# Designing a minibinder against a DUF86 domain-containing protein

The site on this target, a DUF86 domain-containing protein from Lentisphaerota, poses a familiar chemical problem. Its mostly helical surface mixes nonpolar side chains with charged and polar ones, and a binder must cover the former while leaving the latter with water or a suitable partner. The binder here is a helical protein of 64 residues.

Target sequence: MNRDLDRIDHMLLSIEKILTITAVPYDEFMKSFEKQDAASLNFAILGEAAGRLSDEFRAGHPEIPWSSMIGMRNVLIHDYIKTDYRFIWEAAKKNLPSLKTELLKIRKSLS

Starting binder: MKSLREELEENKGDPKARREILVRYLKEEIKKGNFLAALVLSSEAQKEGLTKDEAYELFESASQ

The two are predicted to dock like this:
Amino acid sequence: MNRDLDRIDHMLLSIEKILTITAVPYDEFMKSFEKQDAASLNFAILGEAAGRLSDEFRAGHPEIPWSSMIGMRNVLIHDYIKTDYRFIWEAAKKNLPSLKTELLKIRKSLS
Amino acid sequence: MKSLREELEENKGDPKARREILVRYLKEEIKKGNFLAALVLSSEAQKEGLTKDEAYELFESASQ
């Protein structure tokens, strides 16, 4: 019904998957190409969903780092060979919890 | 005062200057804990000649 609400829900689902994938010790994540690839795919899905939101919607929520998420999707799709998985790990641990909280607030305001 | 976009525009065609600008912003974002932006800046700096080893060392030193 509301395309923006659907995109927020896709972002939240991708975040939950990343948080599950990274719920292991750092050394385990850094040794596992499978976990690295899965986390990267879901970060790319997160950025893709963020990019599909309307310009008006994104402008109305400046607390969300839209350009960084969209830029990250481009990095992971086009420059994956240069991906430093320490950034993926740190984004998951340090940035996703607060991003999830903000997206949940936005979702609540829409429903 | 100057934005990253403005600094990069002023240095079109100068990969070394552009890399140095991007590294400065990258260190700041790592220090702030903004790793979404840091990932993008690291990729851009490597397009301007930052090596993988240099990127690794920057991450280690800036995250201290």

All structures, and all verdicts on whether a mutation strengthens, weakens or maintains binding, come from computation rather than experiment.

In the starting model, binder helix 3 supplies much of the interface. Its F35 lies against target F87, E90, A91 and K94, its L36 against target F43, M72, A91 and N95, and its L39 against target M72 and F87. On binder helix 4, Y56, F59 and E60 meet target R86. Each step mutates the current lead, the best design so far, which at first is the starting binder.

1. Changing binder F to Y at position 35 and Y to L at position 56 is predicted to destabilize the complex. Y35 keeps the contacts of the original ring. Y56 rests against target R86 and shares a backbone hydrogen bond with it, whereas L56 only grazes that arginine. This makes position 56 the likelier cause, although the mutations are not separated here.

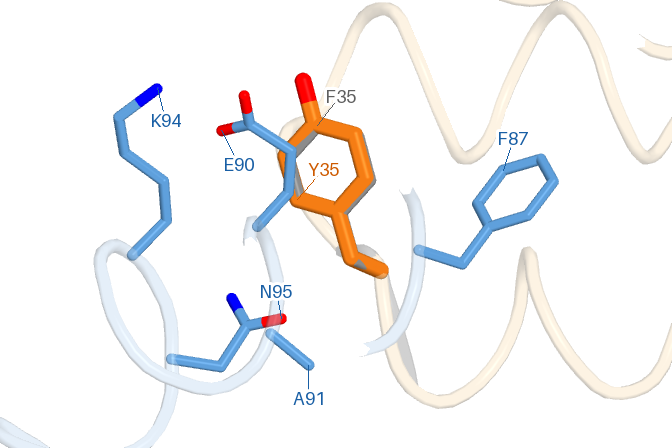
Binder F to Y at position 35 beside target F87, E90, A91, K94 and N95, with the old side chain gray, the new one orange and target residues blue. Each close-up shows one of several predicted models, with close polar atoms joined by dashes; the text goes by what most predictions agree on, which may be fewer bonds.

2. Mutating binder L to Q at position 36 gives a large predicted loss. The leucine sits among nonpolar target F43, M72 and A91, and with glutamine the binder cannot be placed reliably. A reasonable inference is that an amide gives up water here without finding enough hydrogen bonds in return.

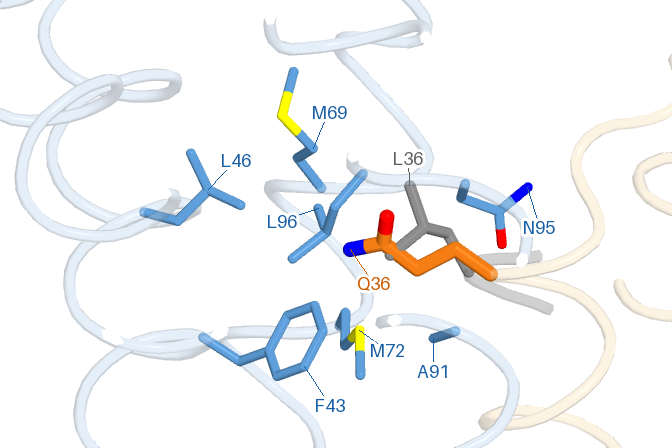
Binder L to Q at position 36, with target residues including F43, M69, M72 and A91.

3. The binder with N to D at position 34 and Y to R at position 56 comes out behind in the prediction. Loop residue 34 only brushes target N95 in either form. R56 still lies against target R86, but loses the backbone hydrogen bond and brings like charges together. Elsewhere, binder K52 gains a hydrogen bond to the backbone of target I81. Either mutation could be responsible for the loss.

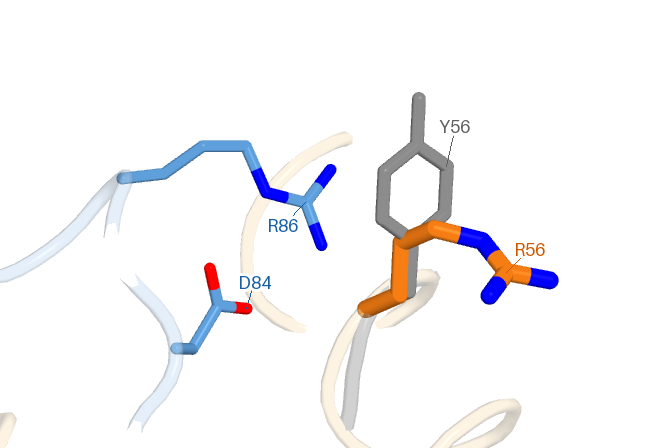
Binder Y to R at position 56, with target D84 and R86.

4. Together, binder F to W at position 35 and L to A at position 36 are predicted to be severely damaging. No trustworthy arrangement of the complex emerges, so new contacts cannot be read. Alanine may leave a gap beside target F43 and M72, and tryptophan may be too bulky for the surface around target E90 and K94.

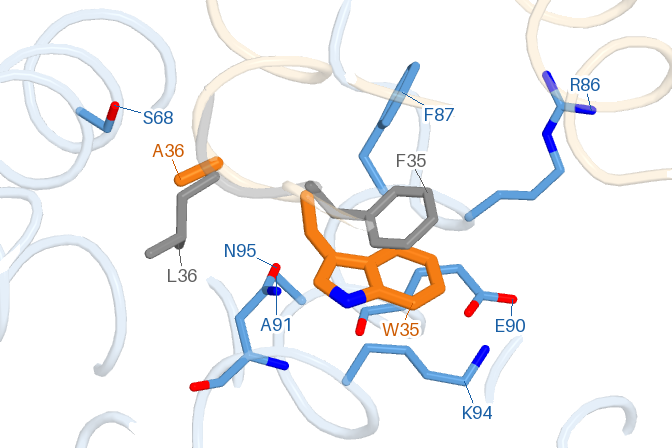
Binder F to W at position 35 and L to A at position 36, laid onto the earlier design's pose near target F87, E90, A91, K94 and N95.

5. Replacing binder A with I at position 37 is predicted to be tolerated, with no net change. Both side chains make only glancing contact with target S68, so the added carbon probably has little to cover. Binder L39 picks up target L76, while binder L36 loses its backbone hydrogen bond to target N95. The mutation is not kept.

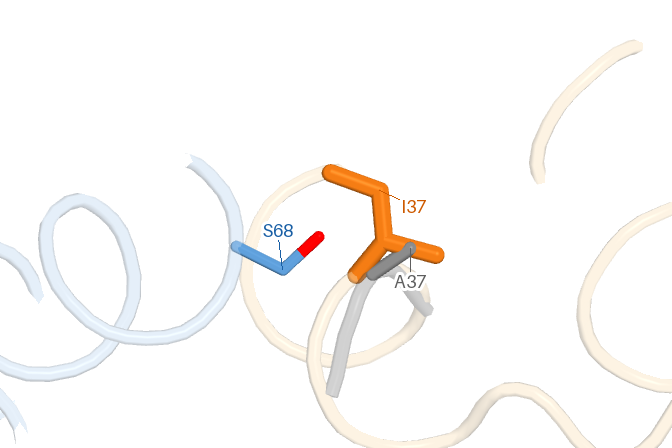
Binder A to I at position 37, with target S68.

6. Binder S to Y at position 43 with Q to N at position 46 produces a predicted loss. On helix 3, Y43 retains the serine's contact with target V75 and reaches target D79, while N46 skims target K82, where Q46 has no steady partner. Binder K52 gains hydrogen bonds to the backbone of target I81, K82 and T83. However, binder F35 leaves target F87, and target R86 loses its contact with binder F59 and its hydrogen bond with binder Y56. The new contacts may come at the price of an altered fit.

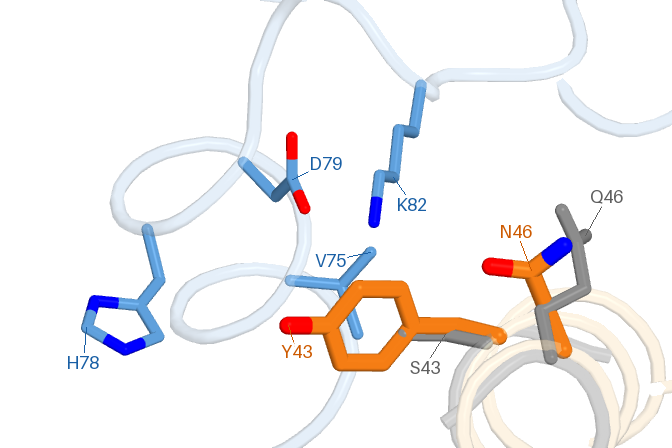
Binder S to Y at position 43 and Q to N at position 46, with target V75, H78, D79 and K82.

7. The binder mutation F to N at position 35 is predicted to be damaging. Asparagine adds a hydrogen bond to target N95 but no longer reaches target F87 or K94. Binder L36 also disengages from target N95, and binder Y56 loses its hydrogen bond with target R86, though binder K52 gains bonds to the target backbone. A small polar group seems a poor substitute for the broad ring.

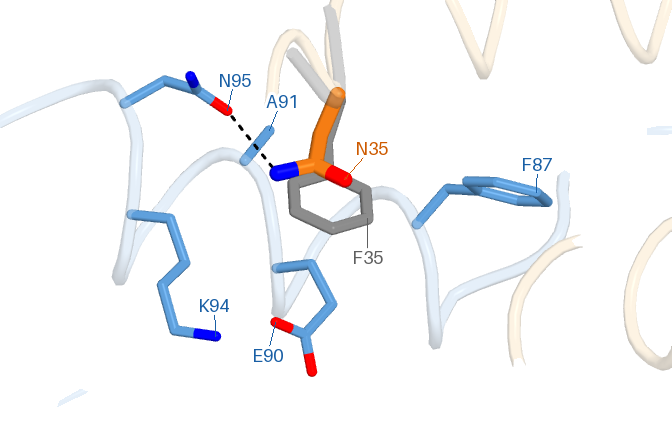
Binder F to N at position 35, with target F87, E90, A91, K94 and N95.

8. Combining binder N to E at position 34 with L to K at position 36 is predicted to destabilize the complex greatly. The model yields no dependable binding geometry. Lysine is the natural suspect, since it would bring a charge among target F43 and M72, where even neutral glutamine fares badly in step 2. A contribution from E34 cannot be excluded.

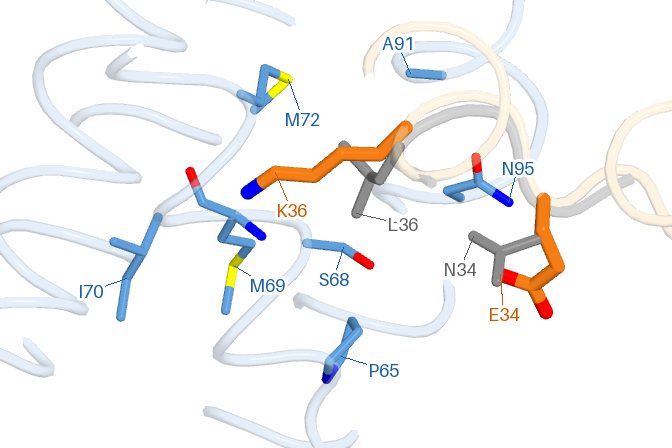
Binder L to K at position 36 and N to E at position 34, laid onto the earlier design's pose near target P65, M69, M72 and N95.

9. With S to Y at position 43 and K to Y at position 47, the binder falls behind in the prediction. Y43 extends beyond target V75 to D79 and K82, while residue 47 has no lasting partner before or after. These contacts do not explain the loss.

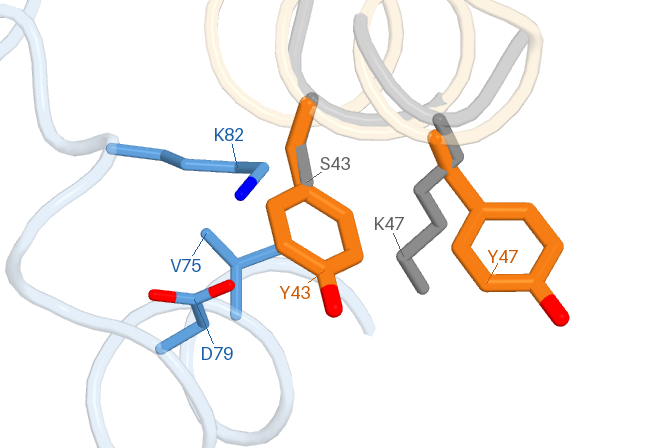
Binder S to Y at position 43 and K to Y at position 47, with target V75, D79 and K82.

10. Binder A to K at position 37 and L to A at position 39 leave the prediction about level. Residue 37 remains at the fringe of target S68. A39 still touches target M72 and F87, although binder L36 loses its packing against target N95 and binder V40 parts from target M72. The result suggests that leucine's extra bulk contributes little at position 39. The starting binder remains the current lead.

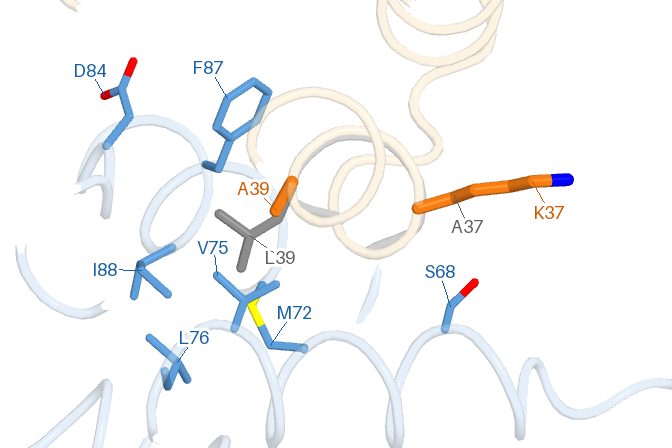
Binder L to A at position 39 and A to K at position 37, with target residues including S68, M72 and F87.

11. Changing binder L to F at position 39 is predicted to stabilize the complex. The ring keeps target M72 and F87 and also reaches target V75, L76, T83 and I88, while binder L36 gains target P65. Phenylalanine appears to fill a largely nonpolar hollow that neither leucine nor alanine fills, which would explain why shortening this residue seems to matter little. This variant becomes the current lead.

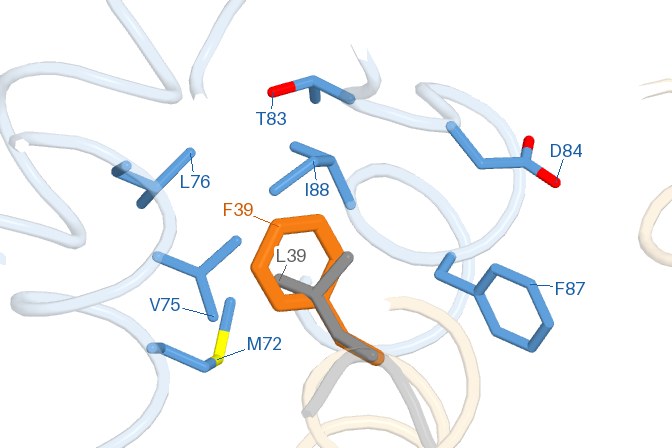
Binder L to F at position 39, with target residues including M72, V75, L76, T83, F87 and I88.

12. Binder L to M at position 36 and S to N at position 42 bring a predicted gain. Methionine keeps target F43, P65 and M72 and adds M69, giving up A91 and N95. Its flexible, nonpolar chain plausibly suits this cluster. N42 touches target F87 as the serine does, while binder F35 loses that contact. Neither mutation can be credited alone, and both join F39 in the current lead.

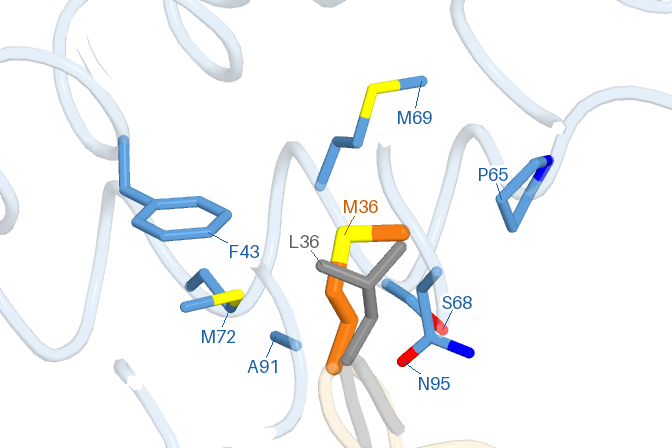
Binder L to M at position 36, with target residues including F43, P65, M69 and M72.

13. On its own, binder F to Y at position 35 is predicted to be neutral. Tyrosine preserves the contacts with target E90, A91 and K94 and the backbone hydrogen bond to target N95. A salt bridge appears between binder K47 and target D79 without net benefit. The mutation is not kept, but its tolerance points toward L56 as the trouble in step 1.

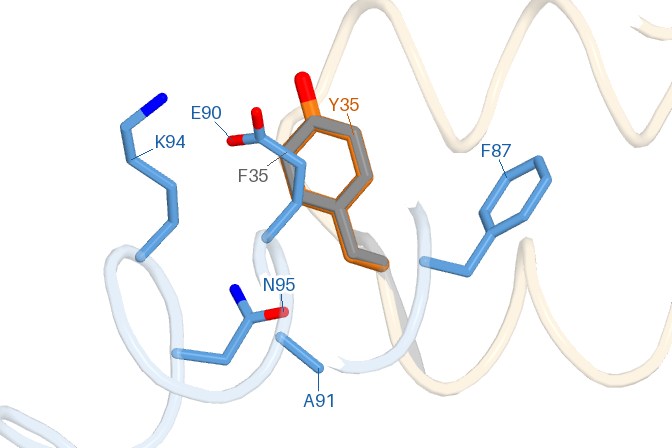
Binder F to Y at position 35, with target F87, E90, A91, K94 and N95.

14. Mutating binder Y to R at position 56 makes no appreciable difference to the prediction. R56 stays against target R86 despite their like charges, but the backbone hydrogen bond goes, as does the salt bridge from binder E60. A new bridge between binder K47 and target D79 may compensate. The loss in step 3 could therefore reflect D34 or the earlier background. The current lead is unchanged.

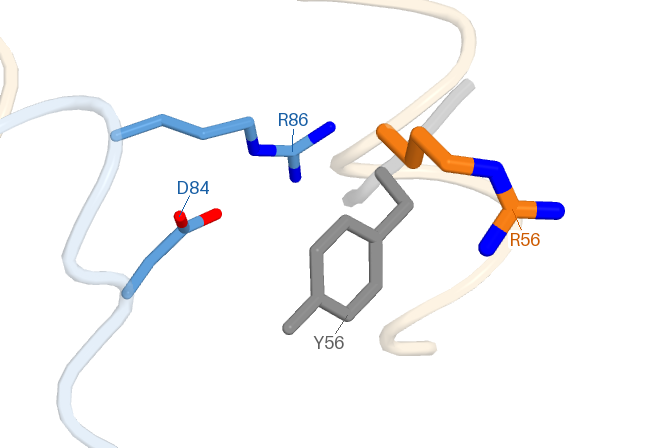
Binder Y to R at position 56, with target D84 and R86.

15. The binder carrying M to L at position 36 and Q to M at position 46 comes out even in the prediction. Leucine holds target F43, P65 and M72 and trades M69 for N95, while residue 46 scarcely meets target K82 in either form. Both nonpolar residues thus seem acceptable at position 36, a caution against attributing step 12 to methionine alone. Neither mutation is kept.

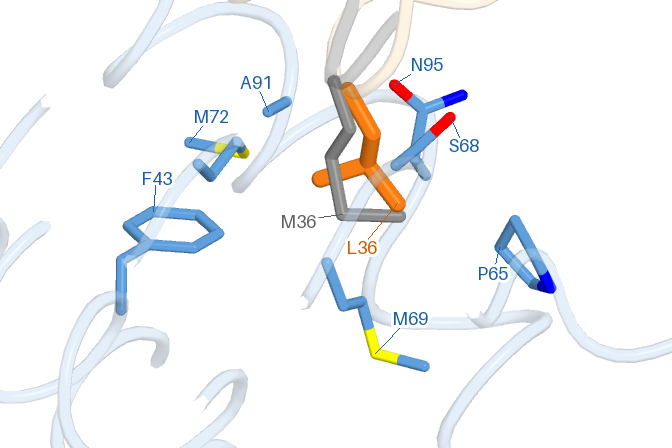
Binder M to L at position 36, with target residues including F43, P65, M69, M72 and N95.

16. Binder F to H at position 35 and Y to F at position 56 are together predicted to be damaging. Histidine keeps the old ring's contacts and also leans on target N95. F56 stays beside target R86 without the backbone hydrogen bond, and binder K52 forms one instead. Binder F59 and E60 lose target R86, and binder I30 loses target F87. This wider loosening may explain the result, but cannot be assigned to either mutation.

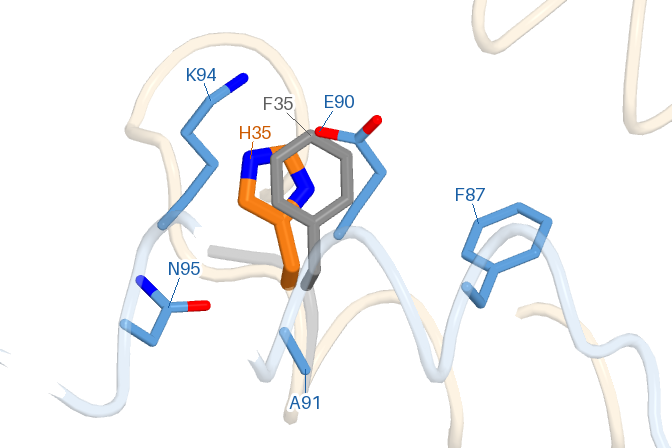
Binder F to H at position 35, with target F87, E90, A91, K94 and N95.

17. Pairing binder F to Y at position 35 with Y to R at position 56 is predicted to be tolerated, without gain. Y35 retains the ring's contacts, and R56 again sits by target R86 at the cost of the backbone hydrogen bond and the binder E60 salt bridge. No bridge from binder K47 appears, so it is probably not needed to explain step 14. The current lead stands.

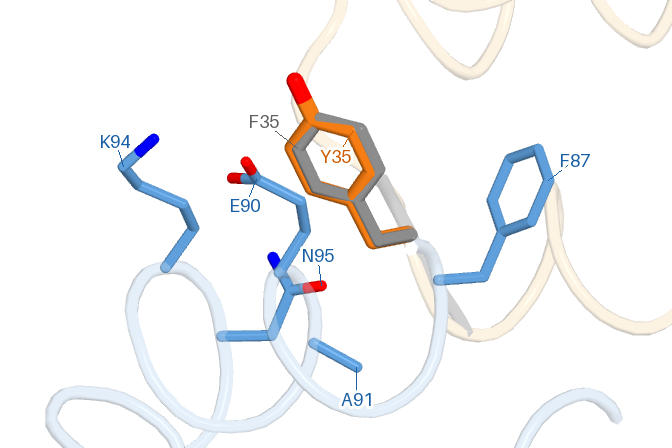
Binder F to Y at position 35, shown with target F87, E90, A91, K94 and N95.

The best design overall comes from step 12 and carries L to M at position 36, L to F at position 39 and S to N at position 42. It comes out far ahead of the starting binder in the prediction, with a confidently modelled interface.

Final binder: MKSLREELEENKGDPKARREILVRYLKEEIKKGNFMAAFVLNSEAQKEGLTKDEAYELFESASQ

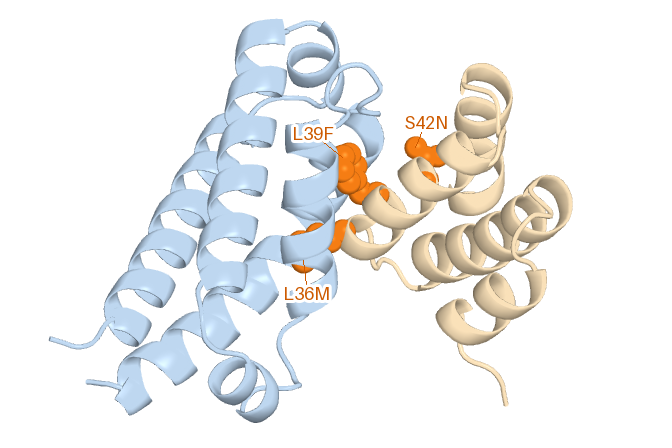
The final complex, with the target pale blue, the binder pale orange and side chains that differ from the start as orange spheres.

The predictions favor a binder whose helix 3 fills the target's nonpolar surface. Binder position 39 does best with phenylalanine, reaching target M72, V75, L76, F87 and I88. Position 36 calls for methionine or leucine against target F43 and M72, and position 35 for phenylalanine or tyrosine across target E90, A91 and K94. Binder L26, I30, A38, N42 and F59 surround target F87, though the separate value of N42 is unresolved. Beside target R86, binder position 56 accepts tyrosine or, in the improved design, arginine.

The predictions argue most strongly against polar, charged or very small residues at binder position 36, although only glutamine is tested alone. They also disfavor asparagine at 35 and, less certainly because these occur in paired mutations, histidine at 35, tyrosine at 43, and leucine or phenylalanine at 56. Changes at peripheral positions 37, 46 and 47 show no predicted benefit, so added bulk is best placed where the target has nonpolar space to receive it.